# A minibinder for citrate lyase holo-[acyl-carrier protein] synthase

The target was citrate lyase holo-[acyl-carrier protein] synthase from Amphibacillus.

Target sequence: MFSNEGSQSLKAILARREERSILINHLLDQYGISVISIKLNIPGAIKNNPMLIELFDTSIAALKAVLKTSSKMIDEYNQRDLSTGPEYHGVICSLSPKEIKKRTIHFEETTSFGRLLDVDVIDPITYRSISRTELGYAMRKCYLCDQEAKVCARAQSHPIKDLYKEIEKIIKEM

Starting binder: NSESERLVREVRHMWEIVLLEDYSPFQDEFDRLFRDLKDANDAFQRADTDDNMDAFEEEYRKIIEFLEPLVIYN

Co-folded model of the target and the binder:
């Protein structure tokens, strides 16, 4: 599952991050309402393969079902074939950006596979992603320990193969 | 040297892109590494020697090794 097939460079991942920001800003300019931007939360250079596309499709369908009960997706862009990882971008209304973010955090924390998602909700007034901490939630934790994921990543506290083992376990339990 | 100056601008741009998602508590470490990179580039611009080129490349390597875990393994 996590072979060297499909590895990505630092430059490619950053270039996609910039392209994603441009797309999100275009959607904000066009619609003037919240944008939801969803990616996989997978450490390491392997960002996409057929298994991850299937995981992403299943996860998006589940999250959309939860959000549909109280909000409306009025436009969407599903970019599943990106070598840097599958992405979904939606324009979503009927709830405030903070209310949408709270629901996405709840989904991430209460499903077996929710940790595998990175769900951003972008505020149409500030053009900034709503952080977990501004809503009183903890930052995302490492897959293997109680430290914040970014701290563990910077320190390289865990071998990447151990992180992949935990992710594979989560995927098998879906 | 125009390539080393391009690489310095590229690193600054990379950091700006890193910050598009969540602000990292690693700003102070980036600032230190980037200052060292700029200092090595300034020396290389003043005197185009193999020693100054090697010093620049070492500082560039250090800052790339700092960025990679934040971007690829996060």
């Amino acid at each position: 599952m996590f072979s060297n097939e499909g590895s990505q460079s630092l430059k490619a991942i950053l270039a996609r991050r910039e392209e994603r920001s441009i797309l999100i800003n275009h959607l904000l300019d066009q619609y003037g309402i919240s944008v939801i931007s969803i990616k996989l939360n997978i450490p390491g250079a392997i960002k996409n393969n057929p298994m991850l596309i299937e995981l992403f499709d299943t996860s998006i369908a589940a999250l959309k079902a939860v959000l549909k009960t109280s909000s409306k997706m009025i436009d969407e862009y599903n970019q599943r074939d990106l070598s840097t990882g599958p992405e979904y971008h939606g324009v979503i209304c009927s709830l405030s950006p903070k209310e949408i973010k709270k629901r996405t955090i709840h989904f991430e924390e209460t499903t077996s596979f929710g940790r595998l998602l990175d769900v951003d909700v972008i505020d149409p007034i500030t053009y900034r992603s709503i952080s977990r901490t501004e809503l009183g939630y903890a930052m995302r934790k490492c897959y293997l320990c109680d430290q914040e994921a970014k701290v563990c990543a910077r320190a390289q506290s865990h071998p990447i193969k151990d992180l992949y083992k935990e992710i594979e376990k989560i995927i098998k339990e879906m | 040297n125009s390539e080393s100056e391009r690489l310095v601008r590229e690193v600054r741009h990379m950091w700006e892109i890193v910050l598009l998602e969540d602000y990292s508590p690693f700003q102070d470490e980036f600032d230190r590494l980037f200052r060292d990179l700029k200092d090595a580039n300034d020396a290389f611009q003043r005197a185009d020697t193999d020693d100054n080129m090697d010093a620049f490349e070492e500082e560039y390597r250090k800052i790339i090794e700092f960025l990679e875990p934040l971007v690829i393994y996060n």

Every structure and outcome here came from a computer model's view of the interface, and none from a laboratory measurement.

## Helix 1, the following loop and helix 3

We began with V18F/F26V, which was predicted to weaken binding. In helix 1, V18 had rested on target L14 and made a backbone hydrogen bond to target R17, whereas phenylalanine only grazed R17. In the loop, F26 had lain against target K150 and R154. The shorter valine kept K150 and picked up V151, but no longer reached R154. The binder's E10 also lost its salt bridge to target K11.

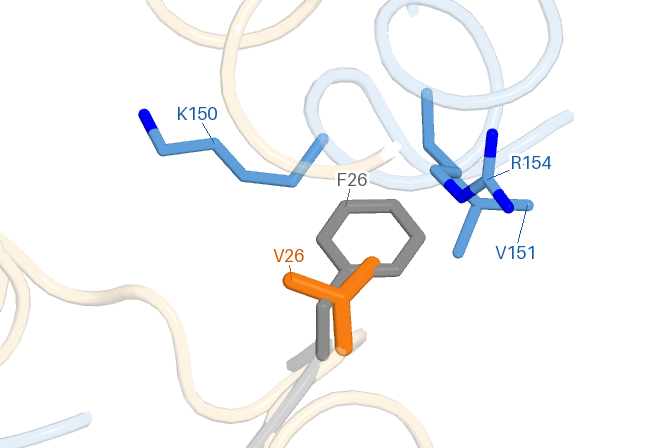
F26V near target K150, V151 and R154, with the old binder overlaid on the new pose and, as in all close-ups, the old side chain gray, the new orange and target residues blue. In every panel, a dashed line is a polar contact in that particular model; a bond that most other predictions lack is treated as absent in the text.

With E68I/P69H, in helix 3, predicted binding was essentially unchanged. Isoleucine kept the contact with target L10 and added G6, while histidine stayed against target Q156 and hydrogen-bonded to it. Losses elsewhere, including the bond from the binder's H13 to target E18, may have offset these gains. The starting design remained the parent.

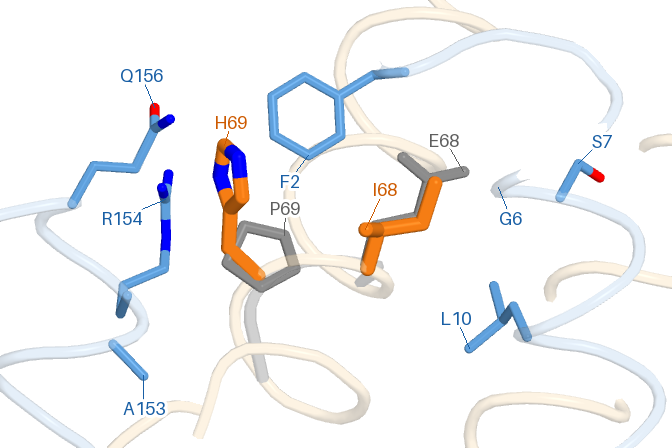
E68I and P69H with target G6, L10, R154 and Q156.

I17T/F66I was predicted to weaken binding sharply, and the model could not place the binder reliably. I17 had nestled among target L14, R17 and E18, and F66 had leaned on target R154. A hydroxyl might suit the first site poorly, or a branched side chain the second, but the paired edits left that open.

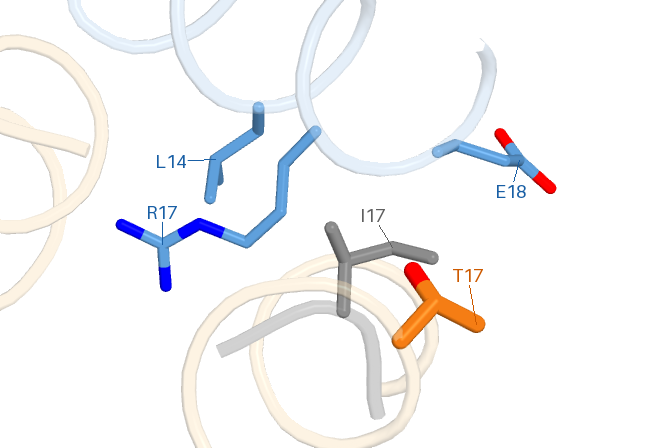
I17T, overlaid on the parent's pose, with target L14, R17 and E18.

Predicted binding also fell steeply for E21N/F26V, with no dependable pose. The loop's E21 had formed salt bridges with target R17 and R20, despite lying near the like-charged D118. Neutral asparagine could not replace that charge pairing, and valine again shortened the side chain facing target K150 and R154.

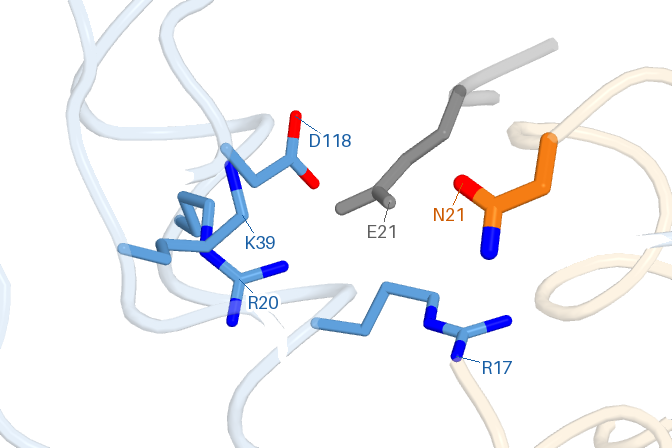
E21N with target R17, R20, K39 and D118.

## Around helix 3

For E65F/F66M, predicted binding was improved. E65 had made no consistent contact with the target, and phenylalanine there just brushed target R154. Methionine took over the packing of F66 against that arginine, plausibly because a flexible, nonpolar chain can lie along its aliphatic stem. The binder's L67 gained a contact with target L10 as I64 lost one. These small shifts did not clearly explain the gain or single out either edit. Both were carried forward in the new parent.

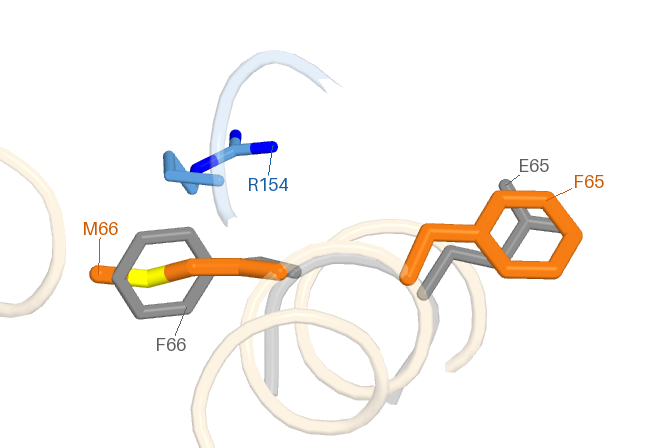
E65F and F66M beside target R154.

Y23R/E68L greatly reduced predicted binding and left the binder's position uncertain. Y23, in the loop, had rested against target K150, so arginine would bring a positive charge up to another. E68 had only skimmed target L10, and isoleucine had been tolerated there earlier, which made Y23R the likelier cause.

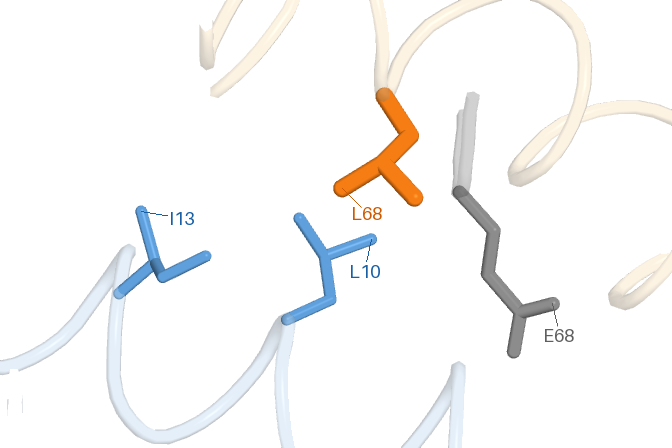
E68L with target L10 and I13.

Next came V18F/L67Q, predicted to weaken binding severely. No reliable complex emerged, so we had only the parent's contacts to go on: V18 on target L14 and R17, and L67 on target L10. The ring may have been too bulky for the first site, and glutamine too polar for the second.

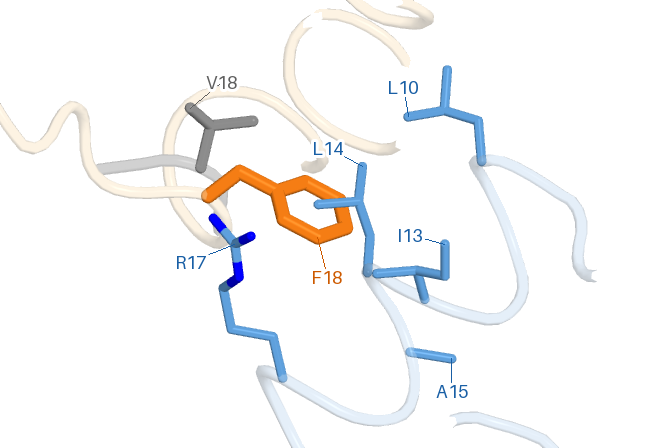
V18F, overlaid on the parent's pose, with target L10, I13, L14 and R17.

With D22Q/I72Y, predicted binding was reduced. At the end of helix 3, tyrosine kept the packing of I72 on target L10, I13 and G44, along with its backbone hydrogen bonds to G44 and K47. It even added bonds to the target backbone at Q8 and L10. In the loop, however, Q22 lost the backbone hydrogen bond D22 had made to target K150, and the binder's V18, L20 and Y23 all lost packing. Extra contacts at one end apparently did not repay loosening at the other.

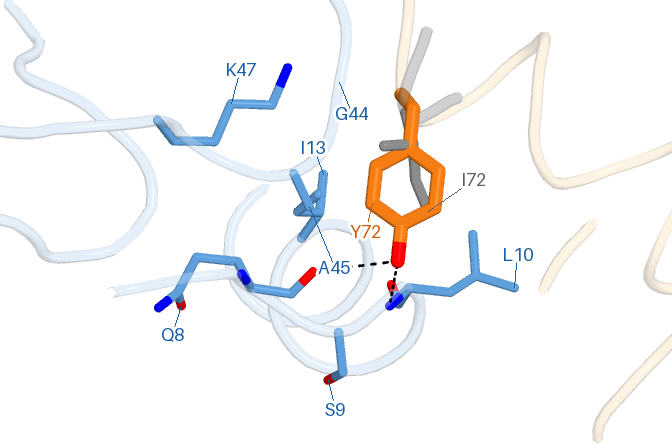
I72Y among target Q8, S9, L10, I13, G44, A45 and K47.

P69E/V71S brought a large drop in predicted binding, and the model settled on no convincing arrangement. P69 had touched target Q156, and V71 had sat on the hydrophobic patch of target L10, I13 and L14. Proline had already been replaced without net cost, so the small, polar serine was the stronger suspect, though glutamate could also have contributed.

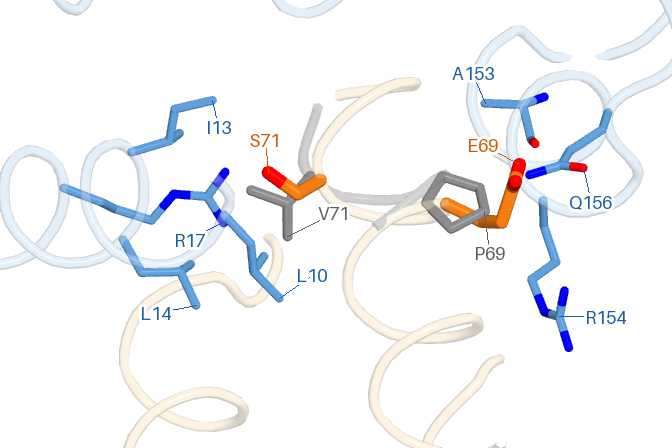
P69E and V71S, overlaid on the parent's pose, with target L10, I13, L14 and Q156.

## The loop and the C-terminal tail

E21S/N74E was predicted to weaken binding considerably. Serine gave up the salt bridges to target R17 and R20, keeping only a glancing contact with R17. At the binder's C terminus, N74 had packed against target K150 and A153, while glutamate retained only K150. As with E21N, removing the charge at position 21 accompanied a large loss, though neither edit was tested alone.

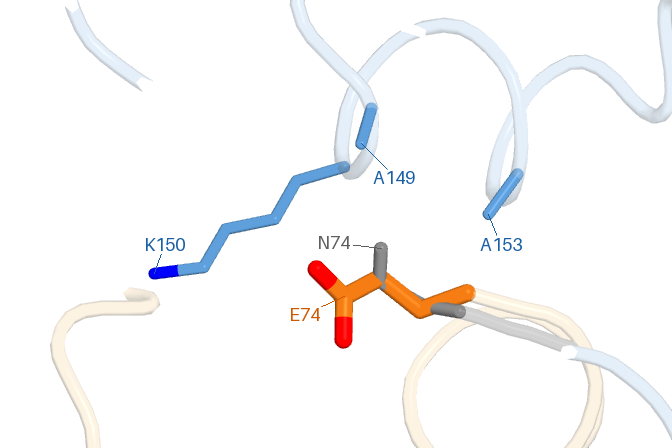
N74E with target A149, K150 and A153.

For I64R/N74V, predicted binding was much reduced, with no trustworthy placement. I64, in helix 3, had made only slight contact with target L10, so lost packing there hardly explained the result. Arginine may have disturbed the binder's own helices, or valine may have fitted poorly beside target K150 and A153.

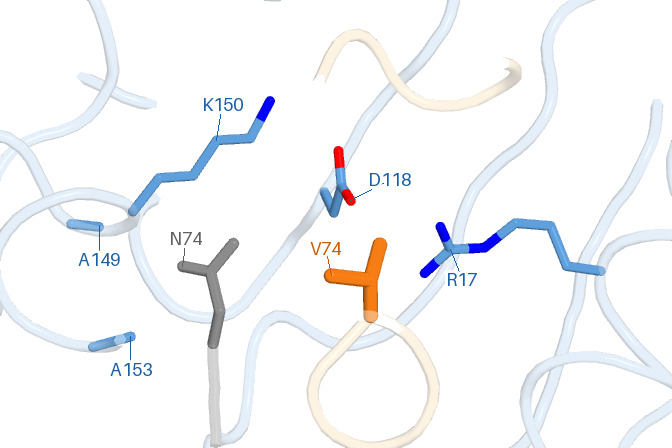
N74V, overlaid on the parent's pose, with target A149, K150 and A153.

L20W/E29Q cut predicted binding heavily, and the binder shifted on the target. L20, at the end of helix 1, had lain against target R17, but the larger tryptophan met target E18 and S21 instead. In helix 2, glutamine lost the salt bridge from E29 to target R154. The binder's D22 and Y23 also came away from target K150.

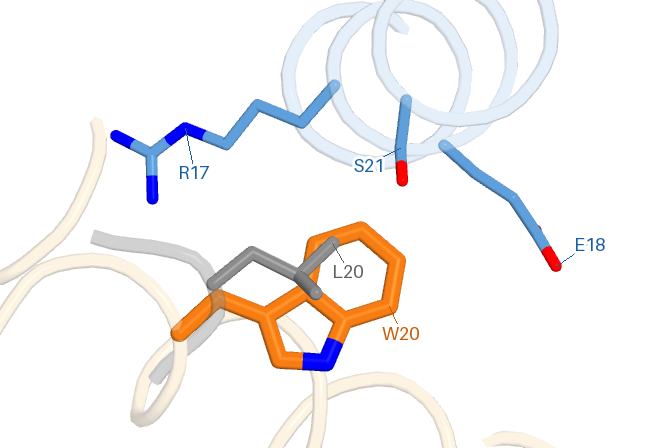
L20W with target R17, E18 and S21.

The tail edits Y73E/N74S were predicted to weaken binding greatly, and the pose became uncertain. Y73 had covered target G44 and I160, a nonpolar surface likely to suit a ring better than a carboxylate. Serine also shortened the side chain that had met target K150 and A153.

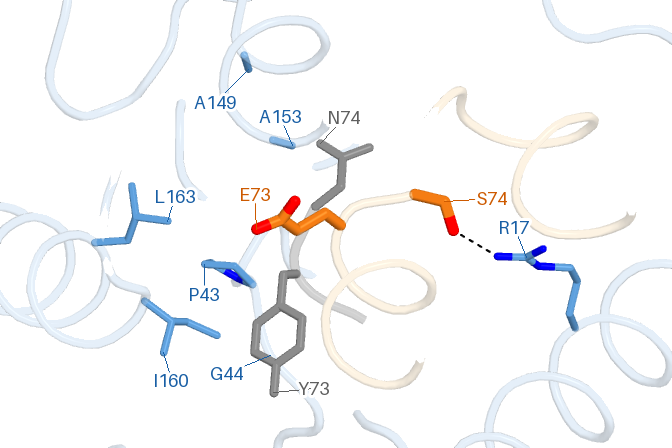
Y73E and N74S with target G44, A153 and I160.

## Helix 1 and the target's L14 and R17

Predicted binding dropped sharply with M14F/M66D, which the model could not position with confidence. The binder's M14 had spanned target L10 and L14, where a rigid ring might fit less easily. M66 had packed on target R154. Aspartate offered that arginine an opposite charge, but little nonpolar surface for its stem.

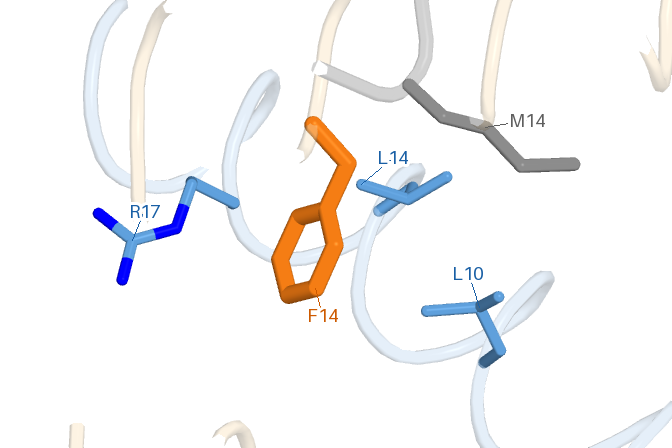
M14F with target L10, L14 and R17.

L20M/L67K was likewise predicted to weaken binding markedly, without a well-defined complex. Methionine was a mild substitute for the leucine against target R17, whereas lysine put a charge where L67 had touched target L10. Together with L67Q, this suggested that position 67 preferred a hydrophobic side chain.

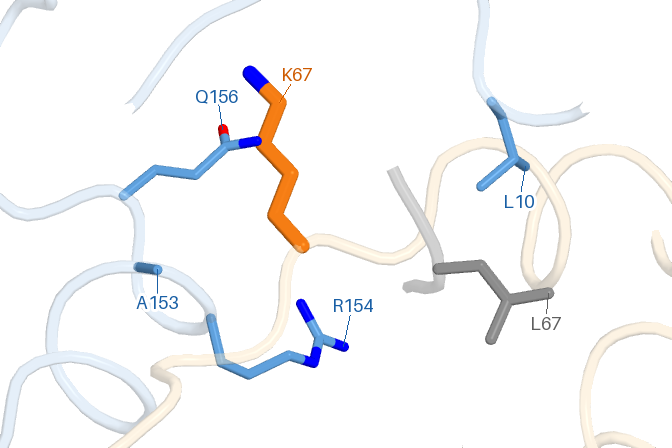
L67K, overlaid on the parent's pose, with target L10, A153, R154 and Q156.

I17V/P25Q was predicted to strengthen binding. Valine kept the contacts of isoleucine with target L14, R17 and E18, and unlike the similarly sized threonine it remained nonpolar. In the loop, P25 had made no lasting target contact, while glutamine hydrogen-bonded to target E148. That bond was a plausible source of the gain, although the edits were never separated. Both were kept.

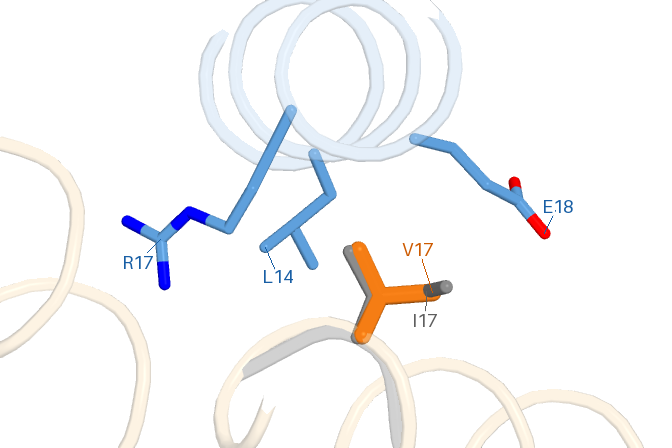
I17V with target L14, R17 and E18.

## The whole interface

The best design carried I17V/P25Q/E65F/F66M. Its interface was modelled with confidence, and its predicted binding was far better than that of the starting design.

Final binder: NSESERLVREVRHMWEVVLLEDYSQFQDEFDRLFRDLKDANDAFQRADTDDNMDAFEEEYRKIIFMLEPLVIYN

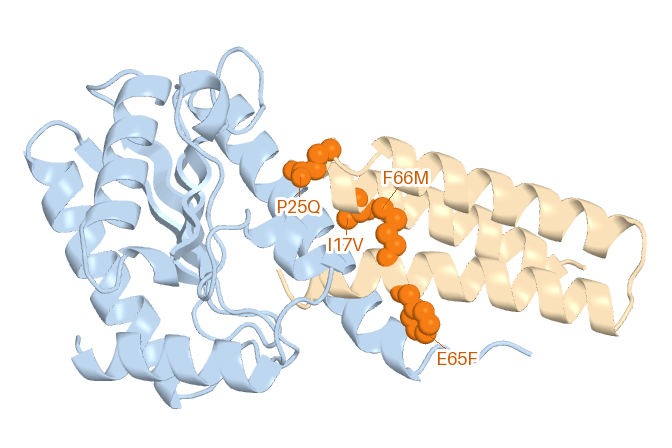
The final complex, with the target pale blue, the binder pale orange and the side chains that differ from the start as orange spheres.

So what did this target want? Since edits always came in pairs, each preference was an inference. The predictions favored nonpolar cover for target L10, I13 and L14, supplied by the binder's M14, V17, V18, L67, V71 and I72. Alongside these, the backbone of I72 bonded to target G44 and K47, and the ring of Y73 lay on target G44 and I160.

Around the target's basic residues, the predictions favored both charge pairing and packing. The binder's acidic E21 paired with target R17 and R20, and its E29 with target R154. Meanwhile the binder's L20, Y23, F26 and M66 lay against target R17, K150 and R154. At the edge, the binder's polar Q25 reached target E148, and its N74 fared better than any design that replaced it.

The predictions argued against neutralizing binder positions 21 and 29, putting bulky rings at 14, 18 or 20, shrinking 26, or placing polar or charged side chains at 66, 67, 71 or 73. They also disfavored gaining contacts at one site while loosening the loop's hold on target K150.